User: The target is ribosome maturation factor RimM from Porphyromonas.

Target sequence: MPNPFPTIDPKHLIAYGKVRRTHGNQGEVILALVSPAFEVLEPQFLFLLIDEIPVPYRLASIRGGGEQFIIGFEGIDTLTDAETLVGLEAQIHQDELPEEHSNISLTFRNYQLQHVGGELIGRIVDIDSSTTNILILIERPNHSEVTIPLVEQWIASIDDHHRIITMDFPLELLDL

Starting minibinder sequence: SIEEMVEELEELWEELLRLKEEKGFGSEEHNRTFRKFMKKMRELDDNIDDPKEFHERMHNIMRQ

Folding the sequences together gives this model.
Amino acid sequence: MPNPFPTIDPKHLIAYGKVRRTHGNQGEVILALVSPAFEVLEPQFLFLLIDEIPVPYRLASIRGGGEQFIIGFEGIDTLTDAETLVGLEAQIHQDELPEEHSNISLTFRNYQLQHVGGELIGRIVDIDSSTTNILILIERPNHSEVTIPLVEQWIASIDDHHRIITMDFPLELLDL
Amino acid sequence: SIEEMVEELEELWEELLRLKEEKGFGSEEHNRTFRKFMKKMRELDDNIDDPKEFHERMHNIMRQ
Repeated sequence: MPNPFPTIDPKHLIAYGKVRRTHGNQGEVILALVSPAFEVLEPQFLFLLIDEIPVPYRLASIRGGGEQFIIGFEGIDTLTDAETLVGLEAQIHQDELPEEHSNISLTFRNYQLQHVGGELIGRIVDIDSSTTNILILIERPNHSEVTIPLVEQWIASIDDHHRIITMDFPLELLDL
Repeated sequence: SIEEMVEELEELWEELLRLKEEKGFGSEEHNRTFRKFMKKMRELDDNIDDPKEFHERMHNIMRQ
């Protein structure tokens, strides 16, 4: 019996969003992102699933924020063109993402960091994954900045609904 | 030519389907072949003046 739950290959095409409706009369669409972590991406191509075939469409424009973006595609210039795209799933190629560690960076940007002891540490403003030692840049409530290592063993919990990550790390790192 | 690019893309797509069946998702050979497909796809797009023709050609290439 074939597997009824086909495995998605996370290294090639990744779910990006879904076209919700047209925007204006010049071919743009509103696309809802599958994750707010993707709002910082500026892809060159999106693959729109037409009859389950991921057809590449080059982006002409992208703007907006949060979980909804206004996107124009080359060759999609009229309301009638845009209407053909409504309801399609959009996928993005893994090479449009930064390096492999950048999935972690995109996941936690703008999350609040709490210590397991209950202290609010601050907001994650960036994650430096350029080396094997991943570093979290945090804006403290007093607007100073501090850097701590992202050590997997220190992650106690992740609450994606409230965008909170809780870590058990040595508080002495905040004083360096 | 455009037809030569389309033929190469068809060959790469068939190879991608074969590699998926033989080695599964995530193999390095599949990754390298998909990158070649993406590079040639961009080249085809750059050489077709009409984006609607590009979309139609790609849909036909990938329809397997």

Reply: Every structure and outcome here is a computed prediction, not a laboratory measurement.

User: How does the binder fare with p.Phe25Ile + p.His30Arg?

Reply: The modelled interaction gets much weaker, so the starting design remains the reference, the best design so far. There, binder Phe25 sits in a loop against target Asp9, while His30 on helix 2 touches target His12 and hydrogen-bonds to it. The candidate cannot be placed reliably on the target, so its contacts are unknown, and either edit could be responsible.

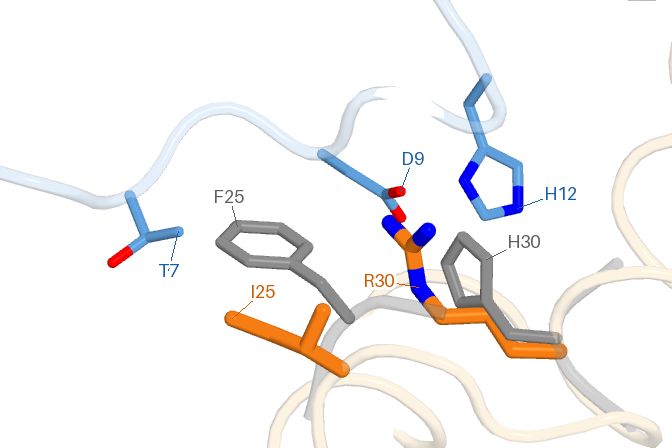
The edits p.Phe25Ile + p.His30Arg are overlaid on the reference pose near target Asp9 and His12, with old side chains gray, new ones orange and target residues blue. These views use one predicted model apiece and draw its polar contacts as dashes; the discussion ignores those that don't recur across predictions.

User: What does p.Met41Pro do?

Reply: Predicted binding is sharply reduced. Binder Met41 extends from helix 2 to target Phe45 and Pro56, and with proline no dependable complex emerges. Proline lacks both methionine's reach and the backbone NH that a helix uses for hydrogen bonding, so it probably removes nonpolar packing and distorts the helix as well.

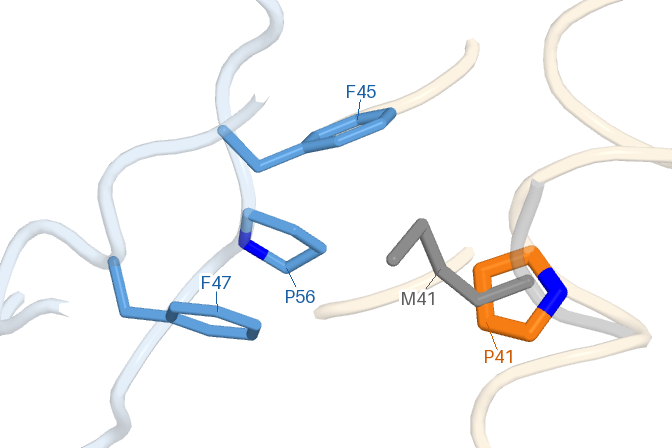
The edit p.Met41Pro is laid onto the reference pose beside target Phe45, Phe47 and Pro56.

User: And p.Asp45Lys + p.Met58Glu?

Reply: This candidate scores far below the reference. Binder Asp45 on helix 2 rests against target Phe45 and forms a salt bridge with target Arg58, while binder Met58 on helix 3 covers target Pro56. The new arrangement is uncertain. Lysine may repel the arginine, and glutamate may bring a charge onto a nonpolar surface, but the two effects cannot be separated.

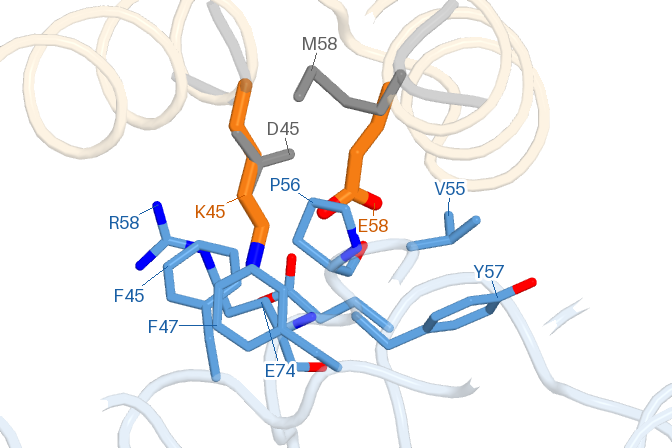
The edits p.Asp45Lys + p.Met58Glu are superimposed on the reference pose near target Phe45, Pro56, Arg58 and Glu74.

User: What about p.Met38Thr?

Reply: It is computed to be strongly unfavorable. From helix 2, binder Met38 lies against the rings of target Phe47 and His93. The threonine candidate has no trustworthy placement, but a short, polar, branched side chain plausibly fails to fill the space that methionine occupies.

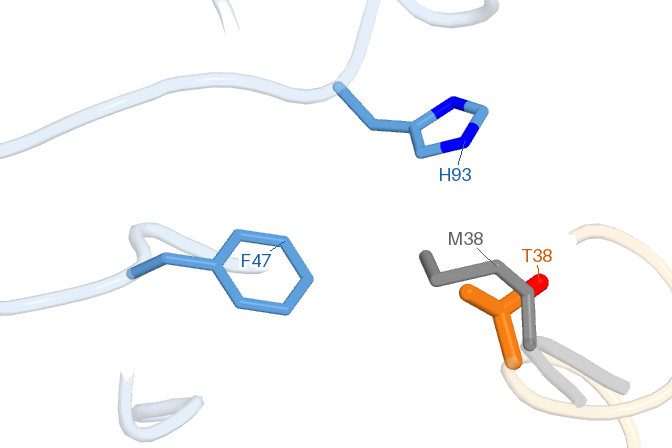
The edit p.Met38Thr is shown with target Phe47 and His93.

User: What comes of p.Phe25Ala + p.Asp45Tyr?

Reply: The modelled interaction is far weaker. Binder Ala25 loses phenylalanine's contact with target Asp9 and only grazes His12. Binder Tyr45 lies against target Phe45 and Arg58 and hydrogen-bonds to Glu74, but the salt bridge from this position is gone. The binder also shifts, and its Arg42 leaves target Phe45. The new contacts apparently fail to offset these losses, though neither edit is isolated.

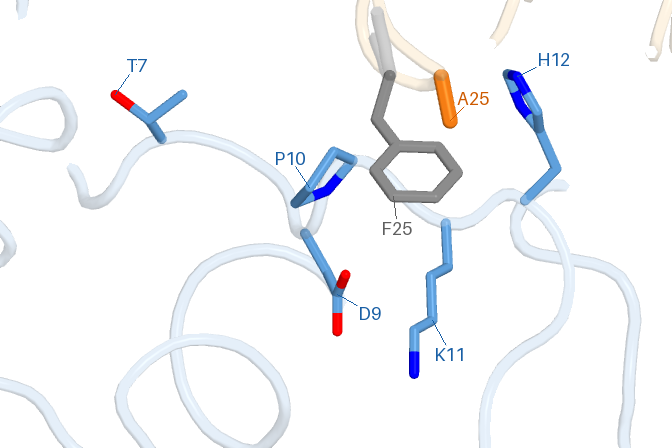
The edit p.Phe25Ala appears with target Asp9, Pro10 and His12.

User: How does p.Arg42Lys compare?

Reply: Predicted binding is improved, and this candidate becomes the reference. Binder Arg42 on helix 2 leans on target Phe45. Lysine keeps that contact and adds a hydrogen bond to target Gln44. Since both side chains are positive, the gain likely comes from geometry, with lysine's amine better placed to meet the glutamine.

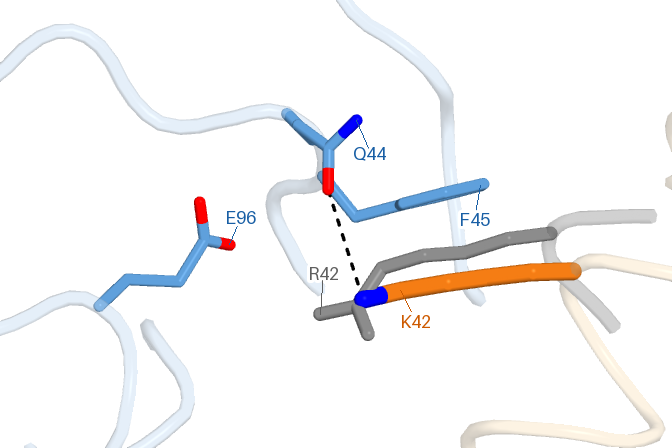
The edit p.Arg42Lys is drawn beside target Gln44, Phe45 and Glu96.

User: What happens with p.His30Tyr + p.Met38Ser?

Reply: Predicted binding is greatly reduced. The edits replace the binder residues that meet target His12, Phe47 and His93, and the candidate has no reliable position. Serine is a reasonable suspect, since threonine alone at binder position 38 is so damaging, but this pair does not isolate it.

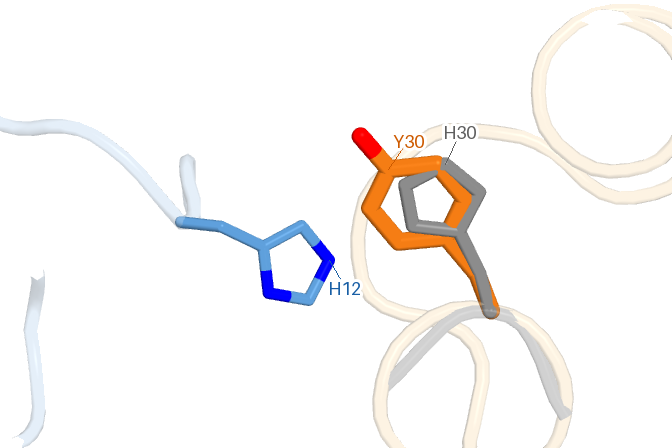
The edit p.His30Tyr is overlaid on the reference pose next to target His12.

User: And p.Lys36Glu + p.His59Tyr?

Reply: The modelled interaction gets stronger, and both edits join the reference. Binder position 36 on helix 2 has no lasting target contact before or after. On helix 3, His59 touches target Ile53 and Val55. Tyrosine keeps both, reaches target Ile50 and hydrogen-bonds to Asp51. A larger ring with a hydroxyl tip seems suited to this nonpolar patch and its acidic edge, although Glu36 may contribute indirectly.

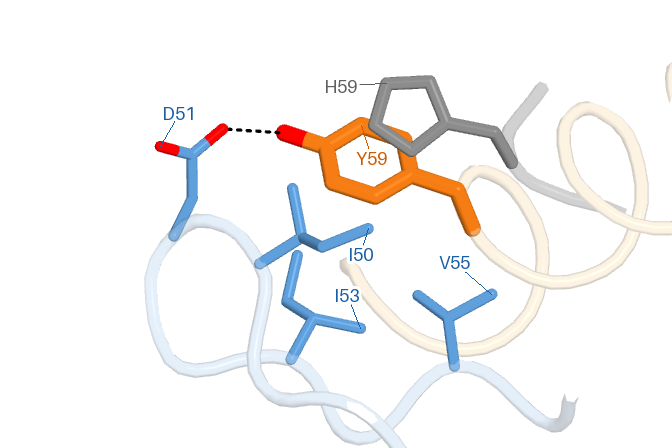
The edit p.His59Tyr is shown among target Ile50, Asp51, Ile53 and Val55.

User: What is the effect of p.Arg63Ile?

Reply: It scores far below the reference. Binder Arg63 on helix 3 lies along target Ile53, which isoleucine hardly reaches. Length or positive charge may matter more here than hydrophobicity, though one diminished contact does not fully explain so large a drop.

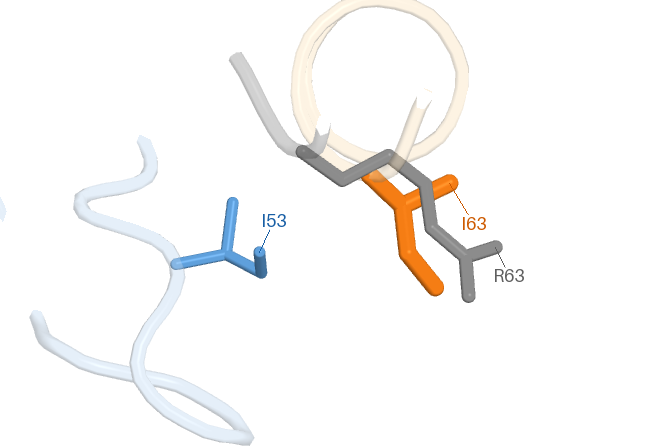
The edit p.Arg63Ile appears beside target Ile53.

User: How about p.Gly24Ser?

Reply: Predicted binding is reduced. Neither residue at this binder loop position touches the target consistently, so contacts do not explain it. Glycine may permit a backbone turn that serine adopts less easily.

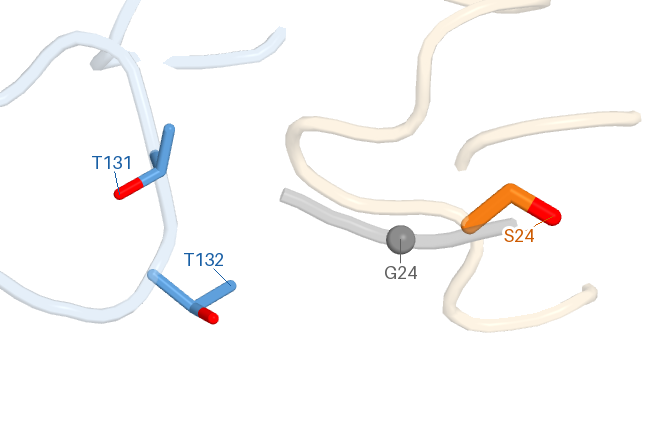
The edit p.Gly24Ser is drawn with target Thr131 and Thr132.

User: What does p.His55Trp give?

Reply: The edit is computed to be highly unfavorable. Binder His55 on helix 3 sits against target Tyr57, and with tryptophan the docking becomes uncertain. The larger double ring may not fit there.

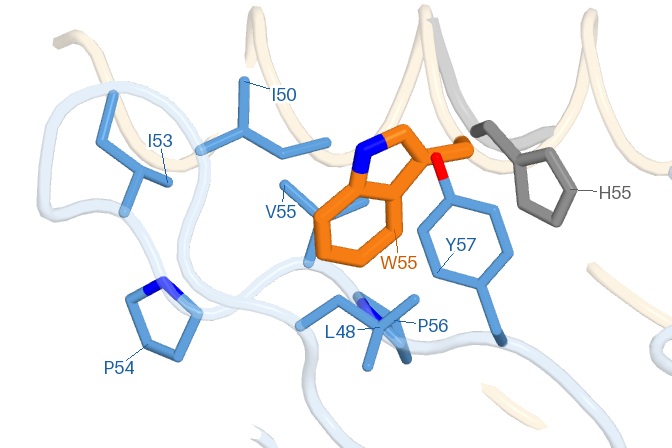
The edit p.His55Trp is laid onto the reference pose near target Val55, Pro56 and Tyr57.

User: And p.Phe34Lys?

Reply: The modelled interaction gets much weaker. Binder Phe34 on helix 2 nestles against target His12, Leu13 and His93, while the lysine candidate has no credible placement. A positive amine, which donates hydrogen bonds but cannot accept them, may be a poor partner for these histidines.

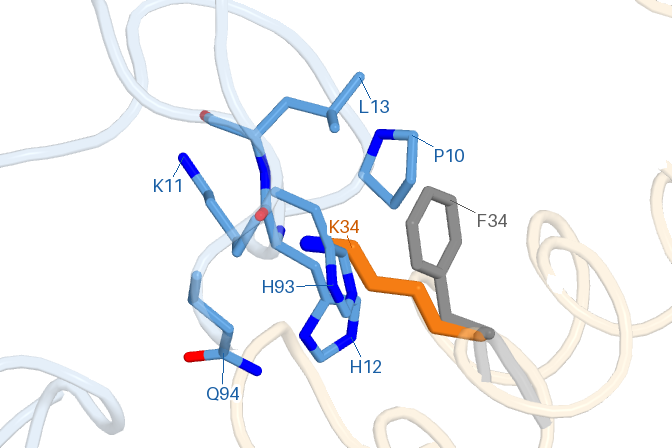
The edit p.Phe34Lys is superimposed on the reference pose by target His12, Leu13 and His93.

User: What about p.Phe54Val + p.Met58Phe?

Reply: Predicted binding is steeply reduced. On helix 3, binder Phe54 contacts target Phe45 and Pro56, and binder Met58 shares that proline. The new contacts cannot be read with confidence. Valine might leave a gap, or the rigid phenylalanine might crowd its neighbors. Both replacements are nonpolar, which suggests that shape matters here too.

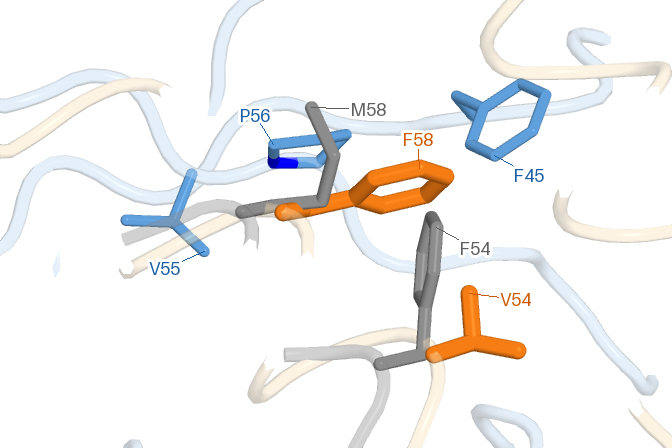
The edits p.Phe54Val + p.Met58Phe are shown with target Phe45, Val55 and Pro56.

User: How does p.Phe34Glu fare?

Reply: It scores above the reference and takes its place. Where phenylalanine offers only packing, binder Glu34 hydrogen-bonds to target His12, His93 and the backbone of Asp9, and rests against Ile8 and His12. Binder Met38 also gains target Ile8, and binder Met41 gains target Phe47.

Some contacts go: position 34 leaves target Leu13, binder Asn31 leaves target His12, binder Arg35 loses its salt bridge to target Asp95, and binder Lys42 loses its bond to target Gln44. The contrast with lysine suggests that this site rewards a hydrogen-bond acceptor enough to outweigh those losses.

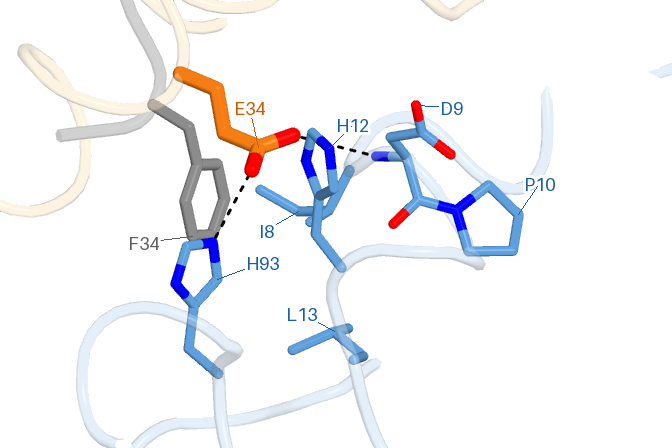
The edit p.Phe34Glu appears among target Ile8, Asp9, His12 and His93.

User: What does p.Phe25Tyr change?

Reply: Predicted binding is essentially unchanged, so the edit is not kept. In the current reference, binder Phe25 lies along the target loop from Pro6 to Pro10. Tyrosine hydrogen-bonds to the Pro6 backbone and reaches target His161 and Arg163, but gives up Thr7 and Ile8. Binder Lys20 moves its hydrogen bond from the backbone of target Pro6 to that of Phe5. Gains and losses seem to cancel.

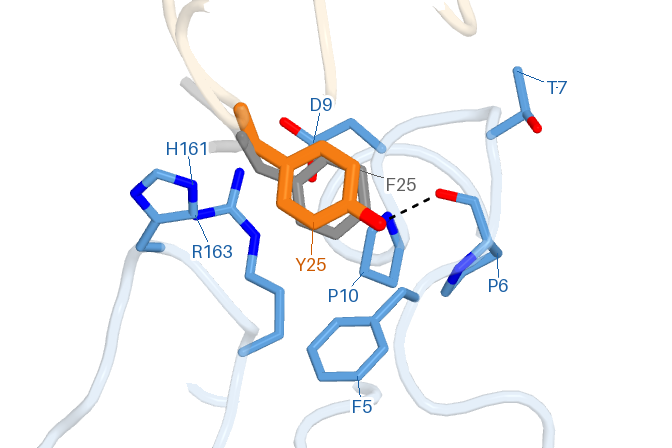
The edit p.Phe25Tyr is drawn with target Pro6, Asp9, Pro10, His161 and Arg163.

User: And p.His30Tyr + p.Arg63Lys?

Reply: The candidate scores about level with the reference, which stays. Binder His30 now hydrogen-bonds to the backbone of target Thr7. Tyrosine keeps that bond and adds packing and a backbone bond at target Asp9. Binder Lys63 meets target Ile53 as arginine does, consistent with a preference for a long, positive side chain. Tolerance of Tyr30 also points toward Ser38 as the earlier problem, though the reference has since changed.

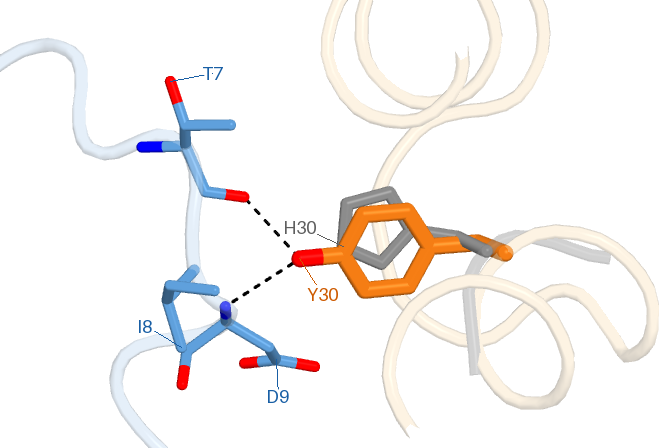
The edit p.His30Tyr is shown beside target Thr7, Ile8 and Asp9.

User: What about p.Leu17Gln + p.Phe25His?

Reply: The modelled interaction is about as strong as before, and neither edit is carried forward. On helix 1, binder Gln17 touches target Thr7 just as leucine does. Binder His25 contacts target Phe5, Pro6, Asp9 and Pro10 and bonds to the Pro6 backbone, while binder Lys20 switches to target Phe5. Several kinds of flat ring appear able to lie along this loop.

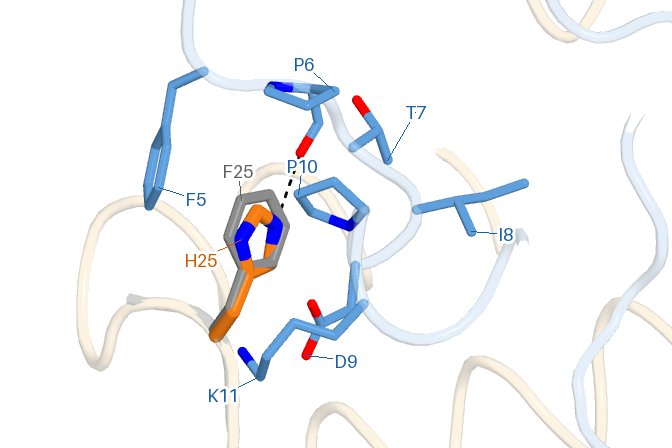
The edit p.Phe25His appears with target Phe5, Pro6, Asp9 and Pro10.

User: How does p.Lys20Ala + p.Lys42Arg compare?

Reply: The pair is computed to be roughly neutral, and the reference stands. On helix 1, binder Ala20 trades lysine's bond to the target Pro6 backbone for contact with Phe5. Binder Arg42 rests on target Phe45 as lysine does. With the bond to target Gln44 already absent, Lys42 may have lost its earlier advantage, though the two edits could also offset each other.

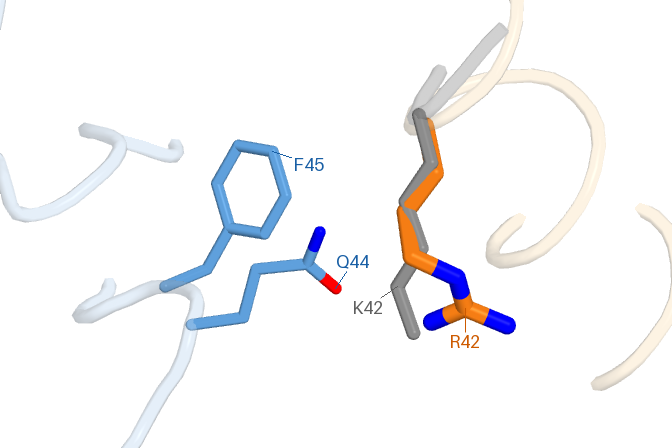
The edit p.Lys42Arg is drawn next to target Gln44 and Phe45.

User: Which design is best overall?

Reply: The one carrying p.Phe34Glu + p.Lys36Glu + p.Arg42Lys + p.His59Tyr. It scores far above the start, and its interface is predicted with confidence.

Its sequence: SIEEMVEELEELWEELLRLKEEKGFGSEEHNRTEREFMKKMKELDDNIDDPKEFHERMYNIMRQ

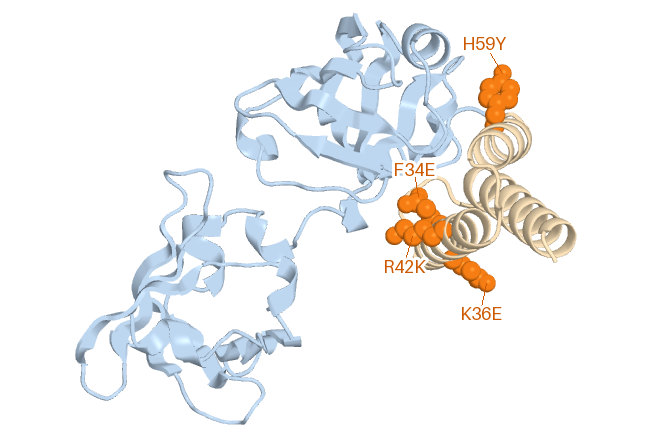
The whole final complex shows the target in pale blue and the binder in pale orange, with side chains that differ from the start as orange spheres.

User: What does this target want from a binder?

Reply: The predictions favor a closely fitted nonpolar core from helices 2 and 3, with binder Met38, Met41, Phe54 and Met58 covering target Phe45, Phe47 and Pro56. Around it, they favor glutamate at binder position 34 for target His12 and His93, and probably tyrosine at 59 for the patch around target Ile50 and Asp51. The best model also pairs binder Asp45 and Asp46 with target Arg58, and binder Lys52 with target Asp81.

Long, positive side chains suit binder positions 42 and 63, histidine suits 55 and glycine suits 24. With Glu34 present, positions 25 and 30 accept alternative rings, and 17 and 20 look tolerant.

In the binder, the predictions disfavor proline at 41, short polar residues at 38, lysine at 34, tryptophan at 55 and isoleucine at 63. On the less direct evidence of paired edits, they also argue against losing the acid at 45 or the ring at 25, and against reshaping 54 and 58 together.